Client: Which surface of the target, glucose-1-phosphate adenylyltransferase from Alphaproteobacteria, does my 86-residue minibinder cover?

Target: MPPAKFIDNEEGRRGSAVSSLVSGDCIVSGSEVSNSLLFTGCRTHSFASLEYVVALPGVVVNRKAELKNCVIDRGVIIPEGLVVGADPVEDERWFRRTESGIVLVTQPMLDVRAAKLG

Starting binder: SKKELLKLIKKLFNMFIEVVDFAMEEAEEEGKGEEEEEEFNLSEAIIEMEENLPKFFKEKFKNDEEGKRLFEKYLDYLERKRRRLQ

Predicted complex (target, then binder):
Amino acid sequence: MPPAKFIDNEEGRRGSAVSSLVSGDCIVSGSEVSNSLLFTGCRTHSFASLEYVVALPGVVVNRKAELKNCVIDRGVIIPEGLVVGADPVEDERWFRRTESGIVLVTQPMLDVRAAKLG
Amino acid sequence: SKKELLKLIKKLFNMFIEVVDFAMEEAEEEGKGEEEEEEFNLSEAIIEMEENLPKFFKEKFKNDEEGKRLFEKYLDYLERKRRRLQ
Repeated sequence: MPPAKFIDNEEGRRGSAVSSLVSGDCIVSGSEVSNSLLFTGCRTHSFASLEYVVALPGVVVNRKAELKNCVIDRGVIIPEGLVVGADPVEDERWFRRTESGIVLVTQPMLDVRAAKLG
Repeated sequence: SKKELLKLIKKLFNMFIEVVDFAMEEAEEEGKGEEEEEEFNLSEAIIEMEENLPKFFKEKFKNDEEGKRLFEKYLDYLERKRRRLQ
């Protein structure tokens, strides 16, 4: 399994992970990851911010997404600019929240959201 | 420090387990007619954690008895959850 890669984006912004567990084959490109667990094959893109996120294998976090306090199902593609963990009312509209406020994000939930916003 | 890292792992694992427990309870309540099709595949999620957890513990806590005990506890806990789904 190849090691995780931390890559500069086109604007020279360096990907970083602080206090995080990053599995092999992950790519952190121009994004900030803190206090998170990224399983095998995850990719995070420019200006994305993750804090207290458990990302199951193959998750893609697109540009400018801001994710906090969530568990993301395997293979989920987080759309650009999605915000999770900041507004419980908004989170409950599209996702499921546990009693302590942890948000579960799955691709079917995002597909429903995209259909309704489109 | 290793103590701070251990606290982080506990928090992240507890987040994961809380979501698993939440999803299991919802499936049991709603699932008499819907449990076979879940938005979140509990068995696969547990298996993924079982496969990834050793990777973090083997490297960081090889010589740390508290870390080893926590790792074994987490693996045992995951196995029990997986069995309930079968």

Consultant: A stretch of strands and loops, with hydrophobic target residues such as Leu21, Leu37, Phe39, Val54 and Leu104 bordered by polar ones, including Arg74 and Arg96. The binder lays two helices and their connecting loop across it. All structures and outcomes here are computed, so real binding may differ.

Client: Could a binder with aspartate in place of Glu39, valine in place of Lys55 and tyrosine in place of Phe56 bind worse?

Consultant: No, predicted binding is about the same. Tyr56 keeps the packing on target Leu21 and Leu37 and adds a hydrogen bond to Ser23, while Val55 loses target Met1. Asp39 rests on target Thr106 and Pro108. The starting design remains the current lead.

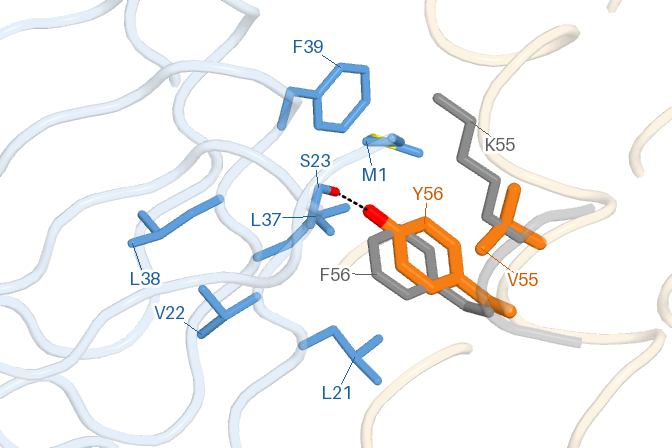
Tyrosine in place of Phe56 and valine in place of Lys55 near target Met1, Leu21, Ser23 and Leu37, with old side chains gray, new ones orange and target residues blue. The close-ups each come from a single predicted structure, whose polar contacts are dashed; the text follows the consensus of the predictions, so the two can differ.

Client: What's the verdict on arginine in place of Lys11, valine in place of Glu39 and histidine in place of Phe40?

Consultant: Unfavourable, with weaker predicted binding. Arg11 still lies against target Tyr52, but neither loop substitution holds a contact. Phe40 covers target Leu56, Asp73, Leu104 and Thr106, and the more polar histidine may suit that patch poorly, though the substitutions aren't separated.

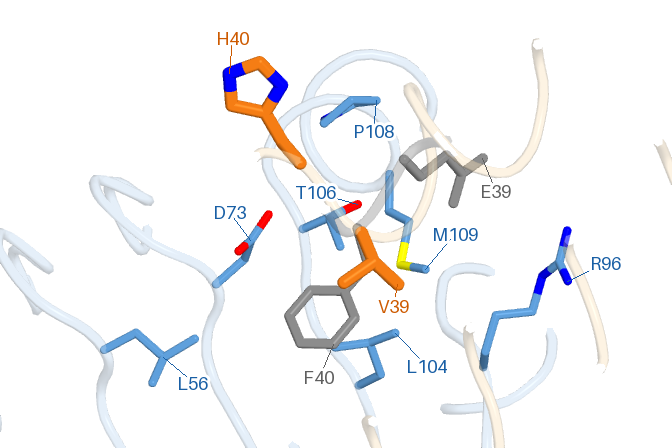
Histidine in place of Phe40 and valine in place of Glu39, with target Leu56, Asp73, Leu104 and Thr106.

Client: Is affinity gained or lost with aspartate in place of Glu18, arginine in place of Glu44 and aspartate in place of Glu48?

Consultant: The model predicts a gain. The shorter Asp18 keeps the hydrogen bonds to target Thr98 and Ser100. Arg44 gives up a salt bridge and puts a like charge beside target Arg74, but Asp48 now pairs with that arginine. No single substitution can take the credit, and all three enter the current lead.

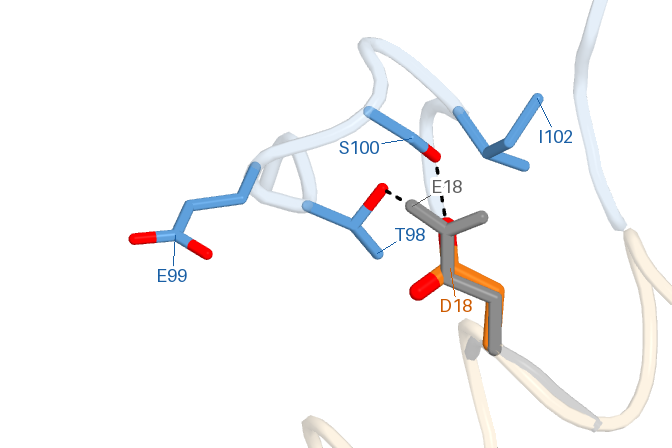
Aspartate in place of Glu18, with target Thr98, Ser100 and Ile102.

Client: Would glycine in place of Leu12, isoleucine in place of Met15 and leucine in place of Glu38 tighten or loosen the grip?

Consultant: Loosen it greatly, by prediction, and the model cannot place this variant reliably. In the current lead, Leu12 sits against target Asn35, Ser36, Leu37 and Val54. Glycine removes that side chain and tends to destabilize helices, making it my main suspect.

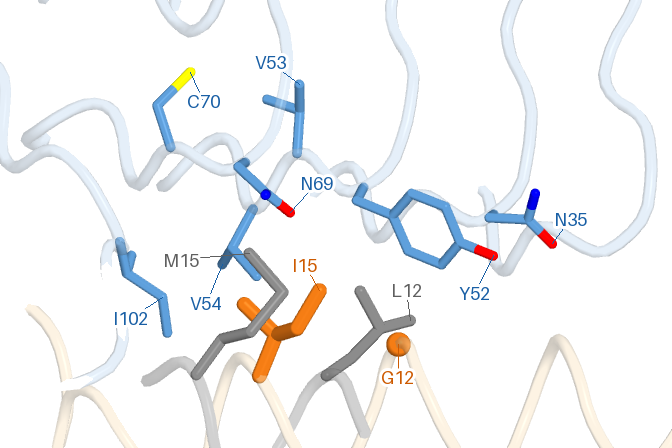
Isoleucine in place of Met15 and glycine in place of Leu12, with target Asn35, Tyr52, Val54 and Ile102.

Client: Does the variant with tyrosine in place of Phe40 retain less affinity than the current lead?

Consultant: Yes, it is expected to retain less. The ring still meets target Asp73, Leu104 and Thr106, and also Leu56, so its contacts don't explain the loss. Perhaps the hydroxyl is awkward to accommodate in this partly hydrophobic patch.

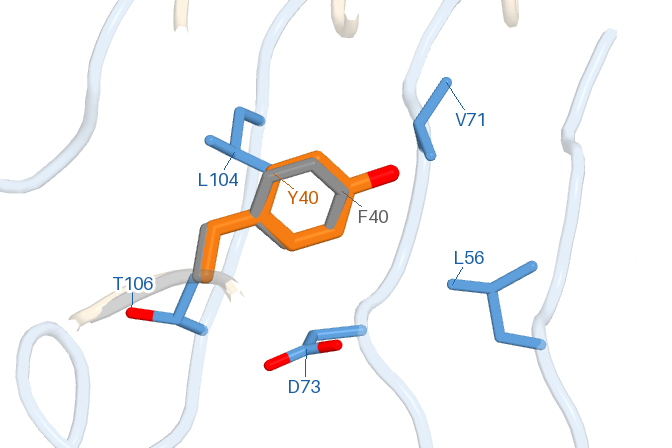
Tyrosine in place of Phe40, with target Leu56, Asp73, Leu104 and Thr106.

Client: Is leucine in place of Glu39 a favourable change?

Consultant: No, it is predicted to be strongly unfavourable. In this model of the current lead, Glu39 forms a salt bridge with target Arg96 and touches Met109. Leucine does neither, and the binder's neighbouring Phe40 loses target Asp73, Leu104 and Thr106. A hydrophobic residue here may rearrange the loop.

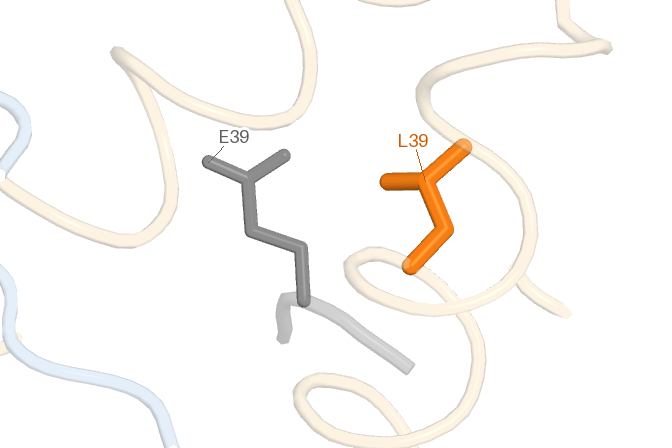
Leucine in place of Glu39, with the old binder laid onto the new pose and no target residue near enough to draw.

Client: Should I worry about arginine in place of Ile9, phenylalanine in place of Leu12 and aspartate in place of Glu38?

Consultant: Yes, binding is predicted to worsen sharply. Arg9 only grazes target Leu21, and the binder's Leu5 loses it too. Phe12 keeps leucine's partners and reaches Leu21, while Asp38 hardly meets the target. Poorer hydrophobic fit along the first helix is plausible, but the cause isn't isolated.

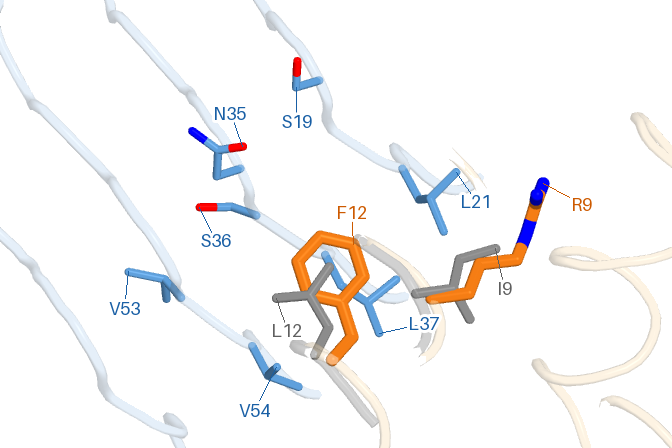
Phenylalanine in place of Leu12 and arginine in place of Ile9, with target Leu21, Asn35, Leu37 and Val54.

Client: How does valine in place of Lys11 fare?

Consultant: Neutral, with modelled binding essentially unchanged. Both side chains lie against target Tyr52, suggesting that this contact needs no positive charge. The current lead keeps lysine.

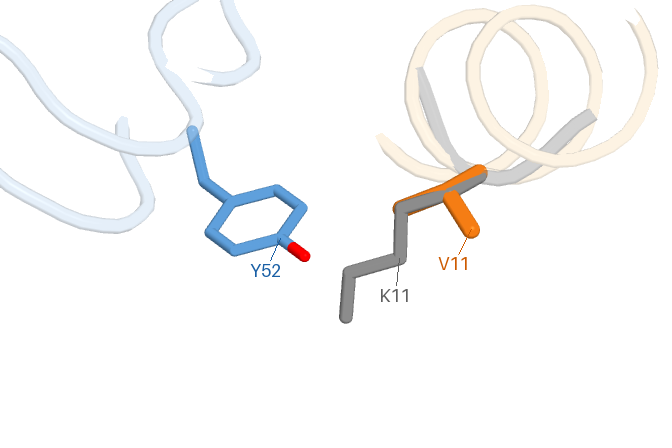
Valine in place of Lys11, beside target Tyr52.

Client: Does glutamate in place of Asn52 gain or lose affinity?

Consultant: It gains predicted affinity and joins the current lead. On the second helix, Glu52 keeps the contact with target Phe39 and trades a hydrogen bond to the Thr40 backbone for one to Ser23. Asparagine also reaches Ser23 in some models, so glutamate's length or charge may matter, or its greater preference for helices.

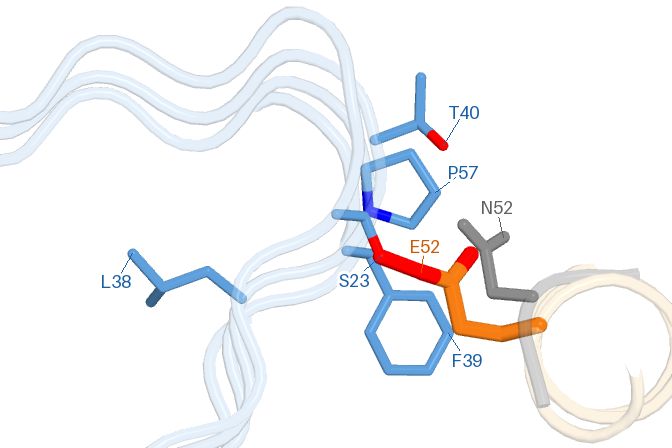
Glutamate in place of Asn52, with target Ser23, Phe39 and Thr40.

Client: Would asparagine in place of Glu39 tighten or loosen the hold?

Consultant: Neither, the model suggests. Asn39 gives up target Met109 and only brushes Asp73 and Pro108. Given the result with leucine, polarity seems to matter more here than charge. Glutamate stays.

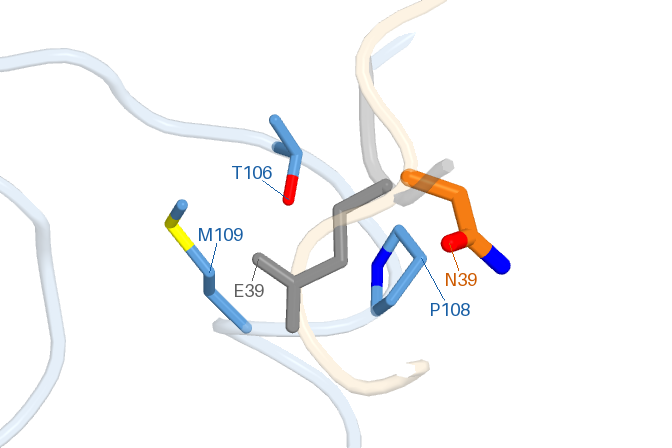
Asparagine in place of Glu39, with target Thr106, Pro108 and Met109.

Client: Is less affinity retained with valine in place of Leu5, glutamate in place of Phe22 and isoleucine in place of Asn41?

Consultant: No, about the same is predicted. Val5 nearly loses target Leu21. Glu22 leaves target Arg96, keeps Thr98 and hydrogen-bonds to the backbone of Glu99, close to its like charge. Ile41 adds packing on target Asp73, Thr106 and Pro108, so gains and losses may cancel. None is kept.

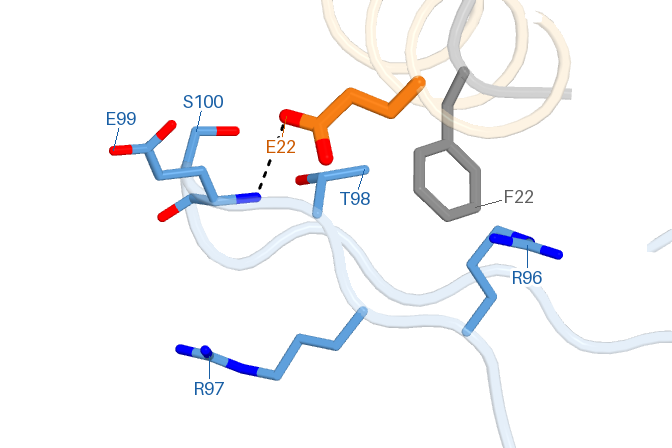
Glutamate in place of Phe22, with target Arg96, Thr98 and Glu99.

Client: Does arginine in place of Met15 favour binding?

Consultant: No, the prediction is unfavourable. Met15 nestles among target Tyr52, Asn69, Cys70 and Ile102. Arginine hydrogen-bonds to Asn69 but loses Cys70, while the binder's Leu12 and Val19 lose target Val54 and Ile102 respectively. A long, charged side chain probably disturbs this hydrophobic cluster.

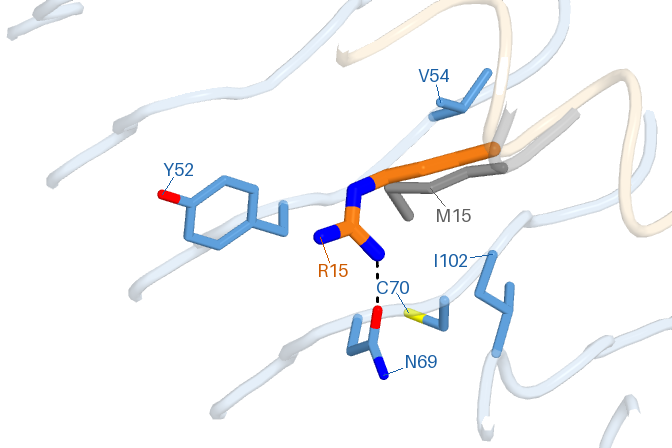
Arginine in place of Met15, with target Tyr52, Asn69, Cys70 and Ile102.

Client: Might glutamate in place of Phe22 damage binding on its own?

Consultant: No, it seems to leave predicted binding alone. It again exchanges packing on target Arg96 for a hydrogen bond to the Glu99 backbone. The ring appears dispensable at this polar edge, though the current lead keeps it.

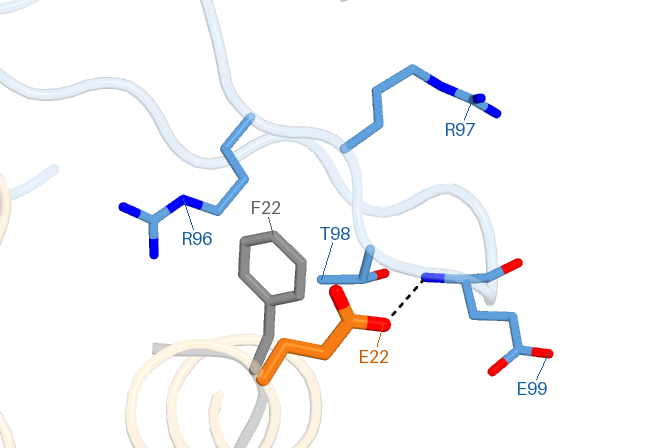
Glutamate in place of Phe22, alongside target Arg96, Arg97, Thr98 and Glu99.

Client: What's the verdict on isoleucine in place of Leu8, methionine in place of Ile9 and isoleucine in place of Met15?

Consultant: Neutral in the model, so the current lead stands. Ile8 keeps target Ser19 and Asn35, Met9 keeps Leu21, and Ile15 trades Asn69 and Cys70 for Val54. Hydrophobic swaps seem tolerated here, which further implicates Gly12 in the earlier variant containing Ile15.

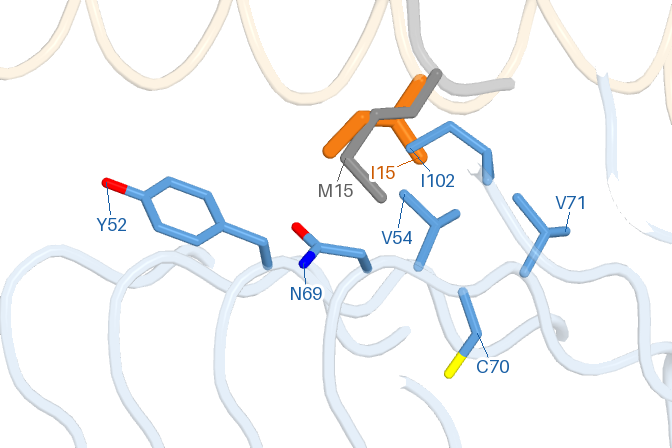
Isoleucine in place of Met15, with target Tyr52, Val54 and Ile102.

Client: Does affinity rise or fall with leucine in place of Phe16, aspartate in place of Glu26 and serine in place of Glu52?

Consultant: It is predicted to fall steeply. Leu16 moves from target Leu56 to Phe39 and Val54, and Ser52 loses the hydrogen bond to target Ser23. Asp26 preserves the salt bridge to target Arg96, so I suspect the other two without being able to separate them.

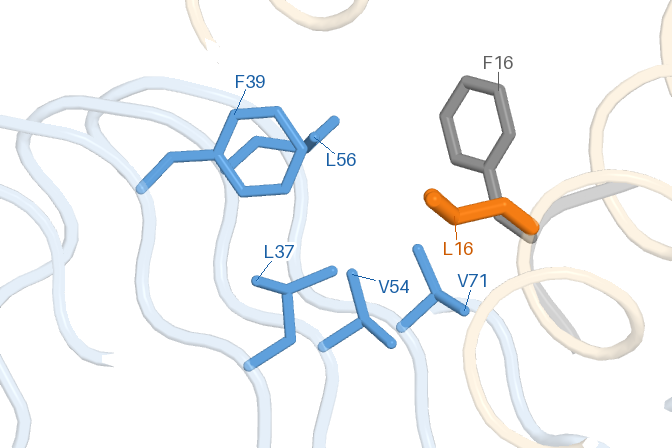
Leucine in place of Phe16, with target Phe39, Val54 and Leu56.

Client: Would lysine in place of Leu8, aspartate in place of Glu39 and histidine in place of Phe40 tighten or loosen the grip?

Consultant: Loosen it greatly, the model says. Lys8 hydrogen-bonds to target Asn35 but leaves Ser19, and both loop residues disengage. Histidine again fails to hold phenylalanine's patch, although the other substitutions may contribute.

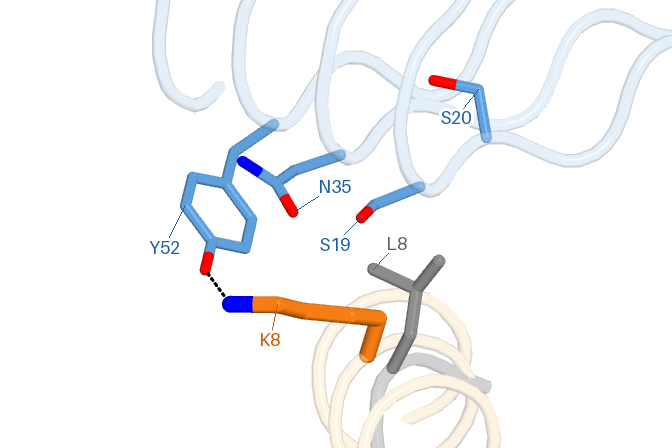
Lysine in place of Leu8, with target Ser19, Ser20 and Asn35.

Client: Which design comes out best?

Consultant: The one with aspartate in place of Glu18, arginine in place of Glu44, aspartate in place of Glu48 and glutamate in place of Asn52. Its interface is modelled confidently, and its predicted binding is far better than the starting design's.

Final binder: SKKELLKLIKKLFNMFIDVVDFAMEEAEEEGKGEEEEEEFNLSRAIIDMEEELPKFFKEKFKNDEEGKRLFEKYLDYLERKRRRLQ

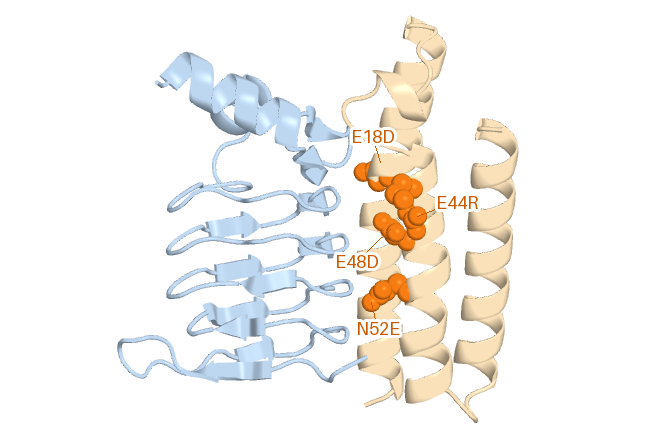
The final complex, with the target pale blue, the binder pale orange and side chains that differ from the start as orange spheres.

Client: So what does this target want from a binder?

Consultant: The predictions favour a hydrophobic first-helix face, with binder positions 9, 12, 15, 16 and 19 covering target Leu21, Leu37, Val54, Leu56 and Ile102. In the loop, they favour phenylalanine at 40, against target Leu104, beside a polar residue at 39. Around this core, they favour binder Asp18 by target Thr98 and Ser100, Glu52 by target Ser23, and Asp48, tested only with Asp18 and Arg44, by target Arg74. Binder positions 11 and 22 look permissive.

They argue against arginine at 15, leucine at 39 and tyrosine at 40. With less certainty, since other substitutions came along, they also discourage histidine at 40, arginine at 9, and glycine or phenylalanine at 12.